# Nanobody contacts on a CdiI immunity protein domain

A helical tryptophan, flanked by a phenylalanine and a run of acidic residues, marks the binding site on the target, a CdiI immunity protein domain-containing protein from an unclassified Frigoribacterium. All structures and binding effects described here are computed predictions, not measurements.

Target sequence: MVRGFRGFPRRRDANVGEPRRSQAWRDLVDRVLVELNALDPYGLEPGAEDGAPWDEYELEAVPMVRELIVARGITGDRVDAIWTVWFGETLSGRTDPSRFEEFLARLNAMGPWPDERS

Starting nanobody (VHH) sequence: EVQLLESGGGEVQPGGSLRLSCAASGFTSSLEASHWYRQAPGKQREWVSTIYHRGITFYASSVKGRFTISRDNAKNTLYLQMSSLRAEDTAVYYCAKAVLSRNGEYVVTYWGQGTLVTVKP

Folding the sequences together gives this model.
């Protein structure tokens, strides 16, 4: 019998990530969603008439925004760790390498970043 | 106290079918994905299938077309319908649930204890 796991480091105790997100936070999430929707590794066509809702990749976008703000950027390894939590596989293993690198570059070009407390 | 409990495992002949269940207690959240994983003896844990927060489903290539993931939100229960079973499907099957925290700061993954599926020759 295998025991259950708890897979995350303890979050910091600051007010970071409060449910009442600032407009700057929401704008950054939307910008990350634009890039995720453009990549669209599963062909969900978010926002298209016959596709998934525009924000279908929200569960990935939110922790990516968190990482961008806290670390002032994001690495491919961190993207893959986030992806694996939600889909059981890495994004880099699902995506053409040049498209993956371009995606990372676009995320990292989204600065300046909001304060980690907003 | 979130708990996940798998059931429905057992012995089956090749080509047979089984339905696994995973009862969740202690919470429900729309900001979640639910998974089945499996682990054969001596092998690494292998992702099998996911049902994403609004119901879109994904499958490992090794099971696509043979396994179907579904859920009943009213009963807080996740299912895996397995058909056309093969010897290589023999494993302990685990359900897992990934949940985004209410404040969006982190993800927590909860795991069940597993249920054994044996496909006999």
């Amino acid at each position: 019998m295998v025991r259950g796991f708890r897979g995350f480091p303890r979050r910091r105790d600051a007010n970071v990530g409060e449910p009442r997100r600032s407009q700057a936070w929401r704008d950054l999430v939307d910008r990350v969603l634009v890039e995720l929707n453009a990549l669209d590794p599963y062909g969900l066509e978010p926002g298209a008439e016959d596709g998934a809702p525009w924000d279908e990749y929200e569960l990935e976008a939110v922790p990516m925004v968190r990482e961008l703000i806290v670390a002032r950027g994001i690495t491919g390894d961190r993207v893959d760790a986030i992806w694996t939590v939600w889909f059981g596989e890495t994004l880099s293993g699902r995506t053409d390498p040049s498209r993956f690198e371009e995606f990372l570059a676009r995320l990292n070009a989204m600065g300046p970043w909001p304060d980690e407390r907003s | 106290e979130v708990q996940l409990l798998e059931s429905g495992g057992g012995e089956v002949q090749p080509g047979g079918s089984l339905r696994l269940s995973c009862a969740a207690s202690g919470f429900t959240s729309s900001l979640e994905a639910s998974h089945w994983y499996r682990q054969a003896p001596g092998k690494q844990r292998e992702w099998v299938s996911t049902i994403y927060h609004r119901g879109i489903t994904f499958y490992a290539s090794s099971v696509k077309g043979r396994f179907t993931i579904s859920r009943d939100n009213a009963k807080n229960t996740l299912y895996l319908q397995m058909s056309s079973l093969r010897a290589e499907d023999t494993a302990v099957y685990y359900c897992a649930k990934a949940v985004l925290s209410r404040n969006g700061e982190y993800v927590v993954t909860y795991w069940g204890q597993g249920t054994l599926v044996t496909v006999k020759p």

Residues are numbered sequentially along each chain, not by an antibody scheme. In the starting model, which is the initial lead, binder Ala33, His35, Ala98 and Val107 surround target Trp86. From CDR2, Tyr52, His53 and Arg54 face the target's acidic stretch between Asp55 and Glu60, while binder Phe58 rests on a neighbouring hydrophobic patch.

## CDR2 against target Phe87

The Tyr52Val mutant is predicted to be very harmful. Binder Tyr52 hydrogen-bonds to target Glu60 and the Glu56 backbone and lies against Leu59 and Phe87, whereas the mutant gives no reliable model of the complex. Valine probably lacks both the reach and the polar tip that this site favors.

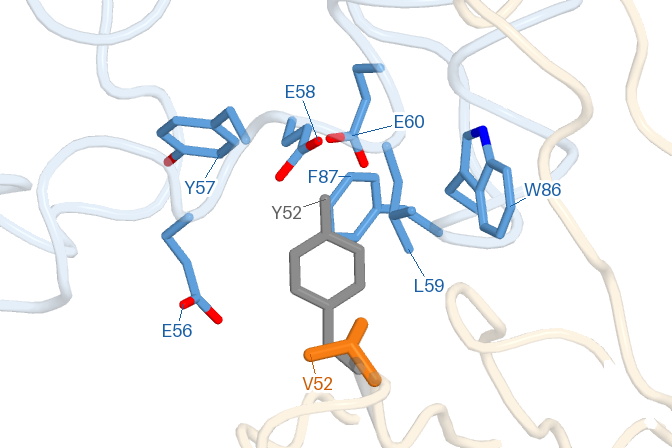
Tyr52Val laid onto the earlier pose, with the old side chain gray, the new one orange and target residues, including Glu56, Glu60 and Phe87, blue. Throughout, dashed lines are the polar contacts of just the one model drawn; the text counts only contacts that most of the models share.

Phe58Tyr, although chemically conservative, is also predicted to be very harmful. Binder Phe58 sits among target Tyr42, Leu44 and Phe87, and with tyrosine the nanobody cannot be placed with confidence. The added hydroxyl may be costly to bury in this largely nonpolar patch.

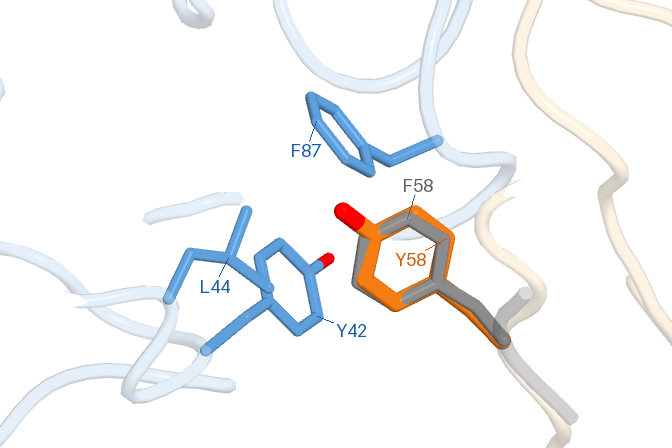
Phe58Tyr beside target Tyr42, Leu44 and Phe87.

## The CDR3 rim

Gly104Glu is predicted to be harmless, with no clear gain. The glycine only grazes target Arg21 and Val62, while the glutamate lies against target Pro9 in a shifted pose. This edge of the interface appears to have room for a side chain, but the mutation is not kept.

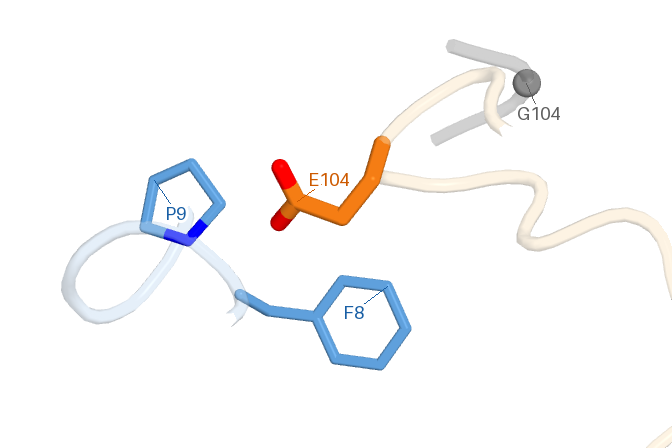
Gly104Glu near target Phe8 and Pro9, with the old binder laid onto the new pose.

Next along the loop, Glu105Asp is predicted to be harmless and leaves the current lead unchanged. Binder Glu105 makes only glancing contact with target Arg12, Ala14, Asn15 and Arg66. The aspartate preserves the charge and, as the pose shifts, forms a backbone hydrogen bond to Arg66 that brings no evident advantage.

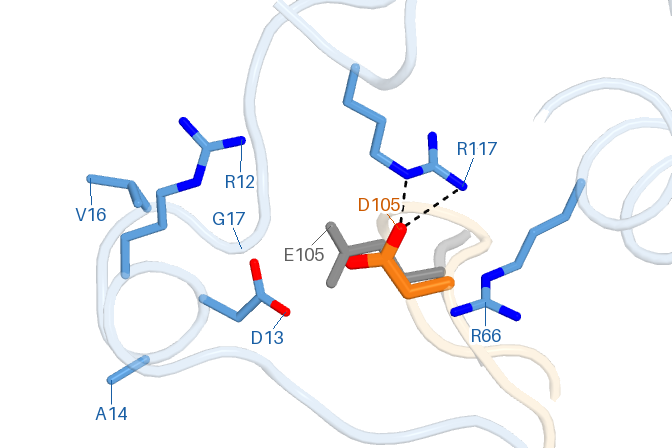
Glu105Asp with target residues including Arg12, Ala14 and Arg66.

## CDR2 and the acidic helix

Tyr52Arg is predicted to be very helpful and becomes the current lead. Arginine keeps the hydrogen bond to the target Glu56 backbone and the packing against Leu59, and it adds salt bridges to Glu56 and Glu60. A long, positive side chain between these carboxylates plausibly accounts for the gain. In the adjusted pose, binder Ile56 reaches target Ala52, while binder His53 loses its hydrogen bond to target Glu56 and binder Arg54 its packing there.

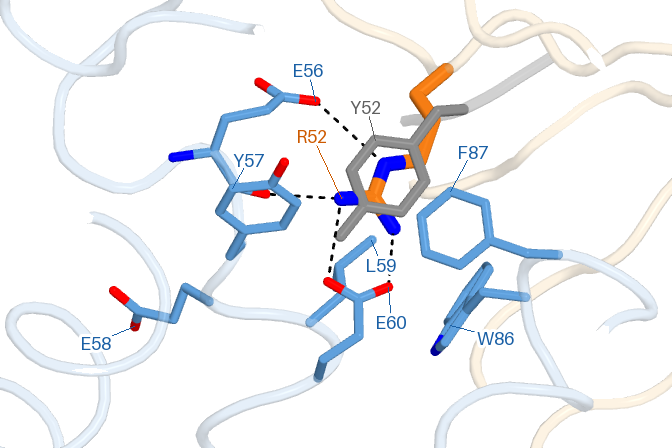
Tyr52Arg among target Glu56, Leu59, Glu60 and Phe87.

Made on this new lead, Arg52Met is predicted to be very harmful. Methionine is long and flexible but cannot reproduce the arginine's salt bridges or its hydrogen bond to the target backbone, and no dependable pose emerges. Length alone therefore seems insufficient, and Arg52 stays.

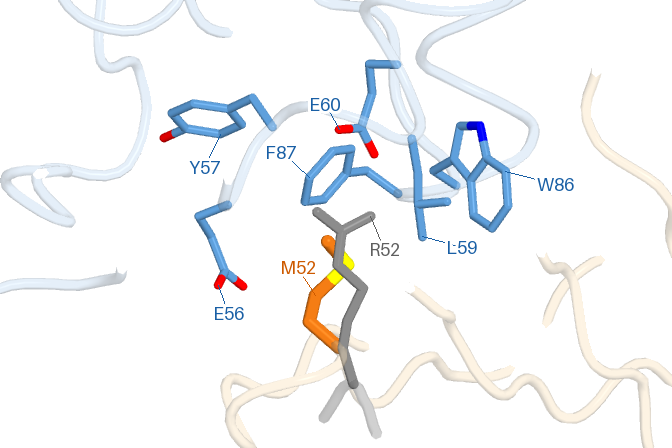
Arg52Met facing target Glu56, Leu59 and Glu60.

## CDR1 and the neighbouring loops

Ser30Asp in CDR1 is predicted to be helpful and joins Arg52 in the current lead. Neither serine nor aspartate holds a persistent contact with the target, so direct interactions do not explain the result. The pose shifts and brings binder Glu32 against target Trp86, which suggests an indirect effect.

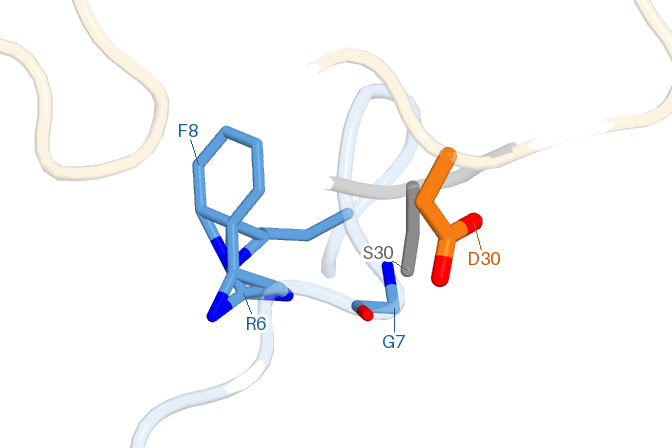
Ser30Asp with target Arg6, Gly7 and Phe8, the old binder laid onto the new pose.

The combination Glu32Trp+Ala33Arg+Ile56Asn is predicted to be very harmful. In the current lead, Glu32 and Ala33 touch target Trp86, and Ile56 of CDR2 lies against target Leu44, Ala52, Pro53 and Glu56. The mutant has no credible bound model. Crowding at the tryptophan or loss of the isoleucine's nonpolar surface could be responsible, but the effects cannot be separated.

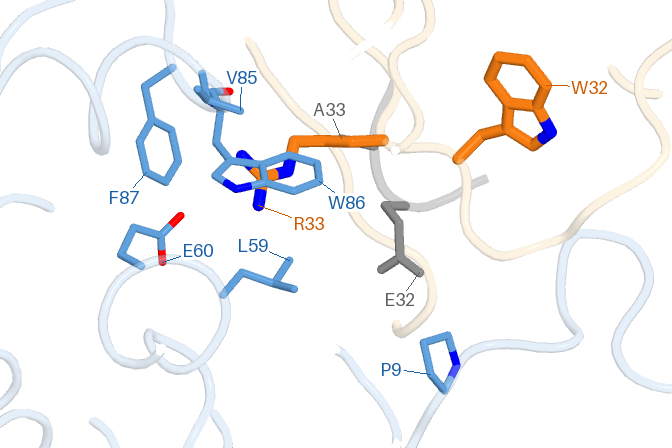
Glu32Trp and Ala33Arg laid onto the earlier pose, near target Leu59, Trp86 and Phe87.

In CDR3, Asn103Asp is predicted to be harmless. Both residues only brush target Gly17, although the pose moves. A change of charge with little change of shape apparently matters little at so loose a contact, and the current lead stands.

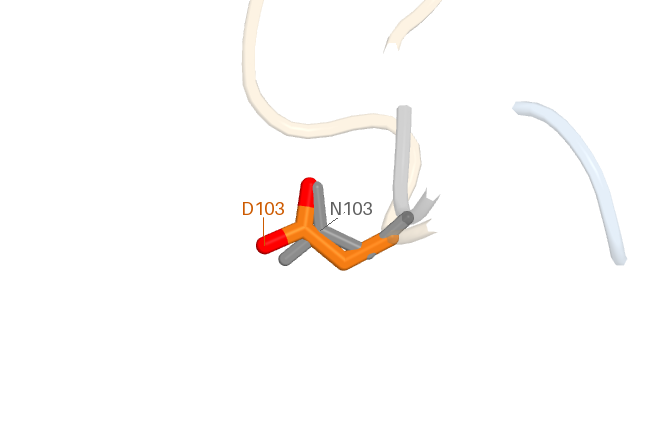
Asn103Asp, with no target residue close enough to be drawn.

Glu32Pro is predicted to be very harmful. Binder residue 32 moves from target Trp86 to Leu59. Binder Glu105 gains a salt bridge to target Arg66, but binder Trp47 leaves target Tyr42, and binder Tyr59 loses its backbone hydrogen bond to target Arg94. Proline restricts the backbone and may reshape CDR1 enough to disturb these distant contacts.

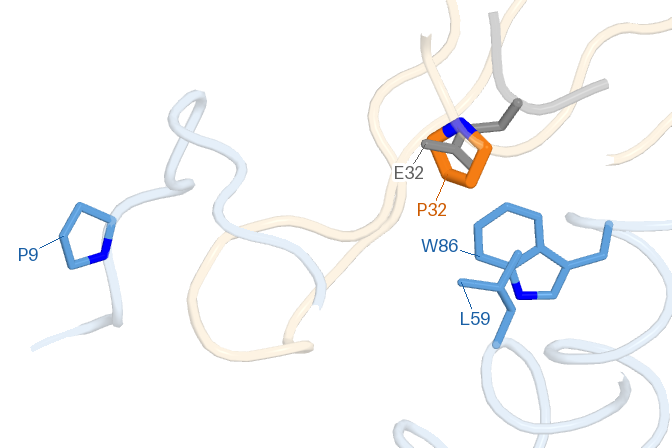
Glu32Pro beside target Pro9, Leu59 and Trp86.

Together, Glu32Ile+Ala33Tyr+Arg54Glu are predicted to be very harmful, and the complex can no longer be modelled reliably. The CDR1 mutations alter residues that touch target Trp86, again putting bulk in place of Ala33. The CDR2 mutation reverses a charge that pairs with target Asp55 and Glu56. Crowding and repulsion are both plausible, and no single mutation can be blamed.

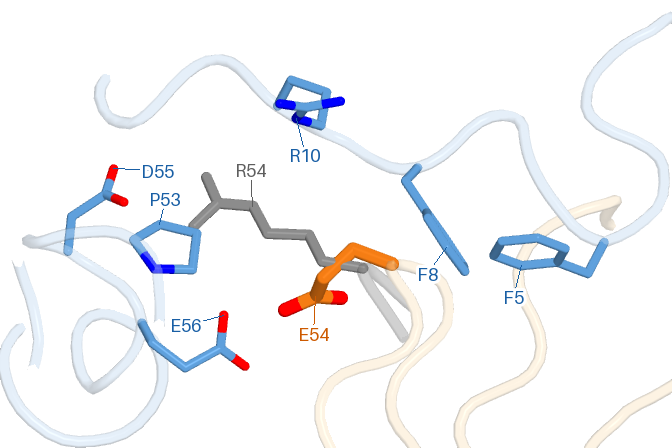
Arg54Glu laid onto the earlier pose, near target Arg10, Pro53, Asp55 and Glu56.

The mutant Asp30Gly+Glu32Ser+Gly104Glu is predicted to be harmful. Binder residue 30 still has no stable partner, and the small Ser32 only skims target Leu59 and Trp86. Binder Glu104 rests on target Val62 but approaches the like charge of target Glu58. In the shifted pose, binder Leu31 and His35 gain contacts while Trp47 and Ile56 lose some. Gly104Glu alone is tolerated in the starting design, but it sits differently there, so the cause remains unresolved.

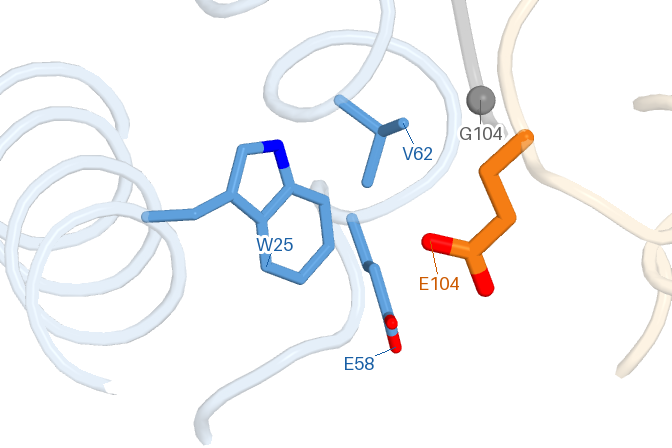
Gly104Glu near target Trp25, Glu58 and Val62, with the old binder laid onto the new pose.

## The edge near target Arg10 and Asp55

Arg54Gln is predicted to be very harmful. Glutamine still lies against target Pro53 and hydrogen-bonds to Glu56, but the salt bridges to Asp55 and Glu56 disappear. These seem to outweigh any repulsion between the arginine and nearby target Arg10. The pose also changes: binder His35 and Ala98 replace Glu32 against target Trp86, and binder Trp47 parts from target Tyr42 and Glu89.

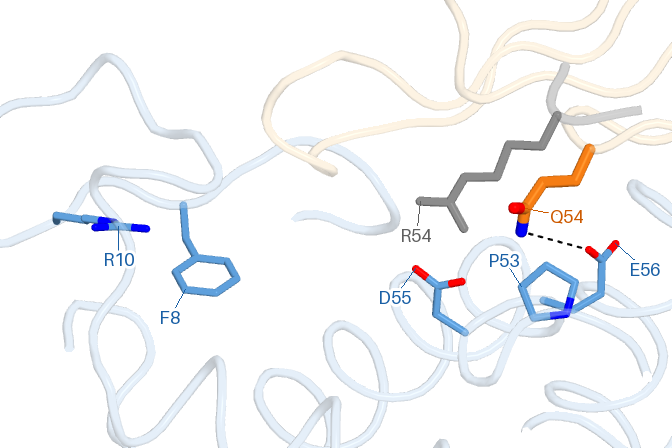
Arg54Gln with target Arg10, Pro53, Asp55 and Glu56.

Asp30Glu, which lengthens the side chain by a methylene group, is predicted to be harmful. The pose shifts, but neither residue engages the target steadily, so the contacts offer no explanation. Negative charge alone is apparently not the whole benefit of Asp30, which is retained.

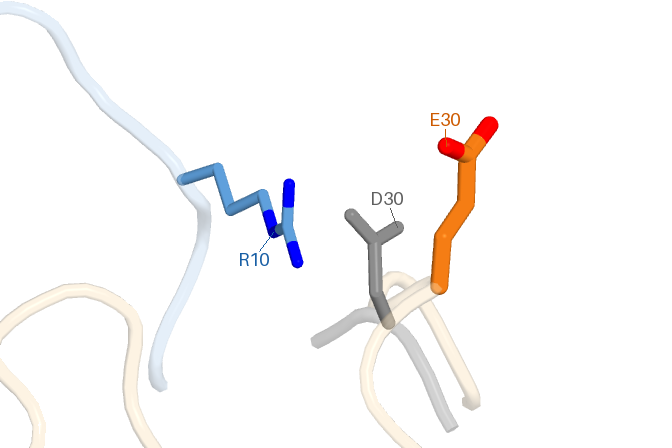
Asp30Glu with target Arg10, the old binder laid onto the new pose.

## Around target Leu59 and Trp86

Leu31Arg+Ala98Thr+Asn103Asp is predicted to be helpful, and all three mutations enter the current lead. Where binder Leu31 has no lasting contact, Arg31 forms a salt bridge with target Glu18 and lies along Leu59. In CDR3, Thr98 packs against target Trp86, which the smaller alanine hardly reaches, and Asp103 makes a backbone hydrogen bond to target Arg21.

As the pose shifts, binder His35, Arg52 and His53 gain packing against target Trp86, Phe87 and Leu59, respectively, while binder Glu32 and Trp47 give up contacts. Asn103Asp is neutral alone on the same background, so the gain probably involves Arg31, Thr98 or both, though neither is tested separately.

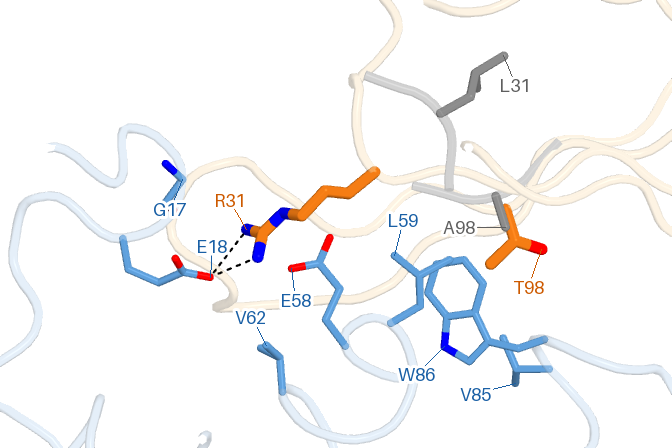
Leu31Arg and Ala98Thr near target Glu18, Leu59 and Trp86, with the old binder laid onto the new pose.

Against this lead, Ala33Ile+Arg52Thr+Arg102Pro is predicted to be very harmful and yields no trustworthy pose. It enlarges a residue facing target Trp86, removes the arginine that bridges target Glu56 and Glu60, and stiffens CDR3 where it lightly touches target Gly17 and Glu18. The other mutants at position 52 make the loss of that arginine a likely contributor, but any of the three mutations may matter.

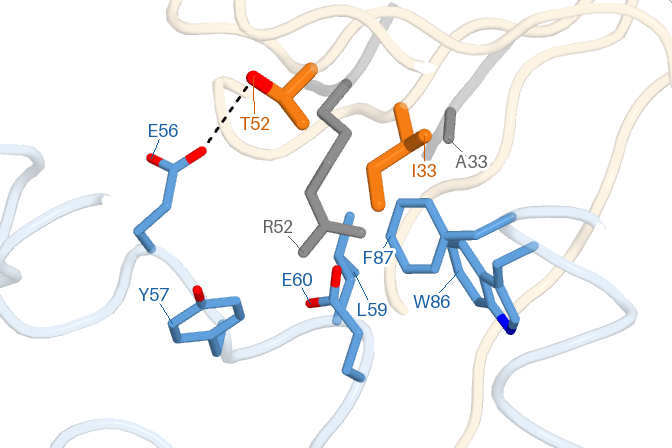
Ala33Ile and Arg52Thr with target Glu56, Glu60, Trp86 and Phe87.

The single mutation Arg52Ser is predicted to be very harmful. Binder Arg52 pairs with target Glu56 and Glu60 while lying against Leu59 and Phe87, and with serine the binding mode becomes uncertain. Serine can donate a hydrogen bond, but it is uncharged and probably too short to reach these partners.

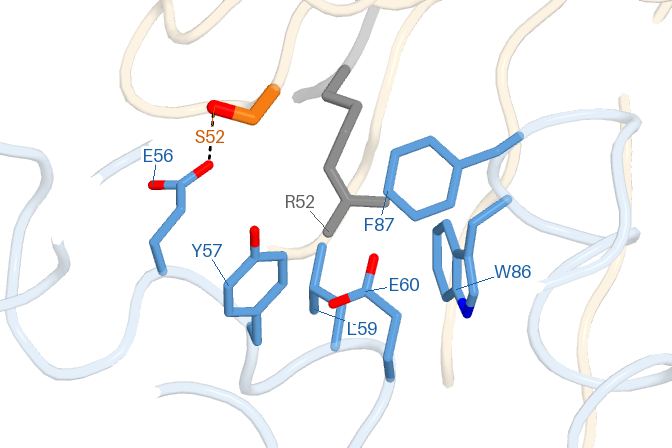
Arg52Ser opposite target Glu56, Leu59, Glu60 and Phe87.

## The interface as a whole

The best design carries Ser30Asp+Leu31Arg+Tyr52Arg+Ala98Thr+Asn103Asp. It is predicted to be a large improvement on the starting nanobody, and its interface is modelled with confidence.

Final sequence: EVQLLESGGGEVQPGGSLRLSCAASGFTSDREASHWYRQAPGKQREWVSTIRHRGITFYASSVKGRFTISRDNAKNTLYLQMSSLRAEDTAVYYCAKTVLSRDGEYVVTYWGQGTLVTVKP

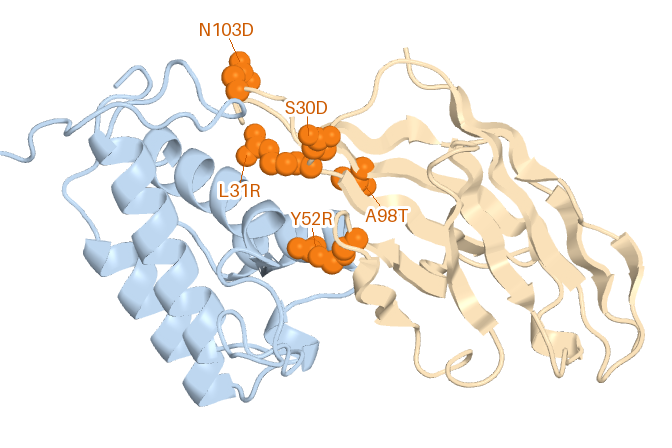
The whole final complex, with the target pale blue, the binder pale orange and the side chains that differ from the start as orange spheres.

The predictions favor a binder that meets the target's acidic stretch with long, positive side chains. Arginine is the best residue tried at binder position 52, where it bridges target Glu56 and Glu60. Tyrosine, which also offers reach and a polar tip, supports a complex but fares much less well. Binder Arg54 pairs with target Asp55, Glu56 and Glu58, and binder Arg31 may extend the pattern to target Glu18.

The nonpolar surface appears to call for a close fit. Binder Phe58 covers target Tyr42, Leu44 and Phe87, supported by binder Trp47 and Ile56, while binder Ala33, His35, Thr98, Leu100 and Val107 enclose target Trp86. Aspartate is preferred at binder position 30 for reasons the contacts do not reveal, and single acidic substitutions at positions 103 to 105 make little difference.

The models disfavor short or nonpolar residues at binder position 52, loss of the positive charge at 54, an added hydroxyl at 58 and proline at 32. Larger residues at 33 also warrant caution, although they appear only alongside other mutations.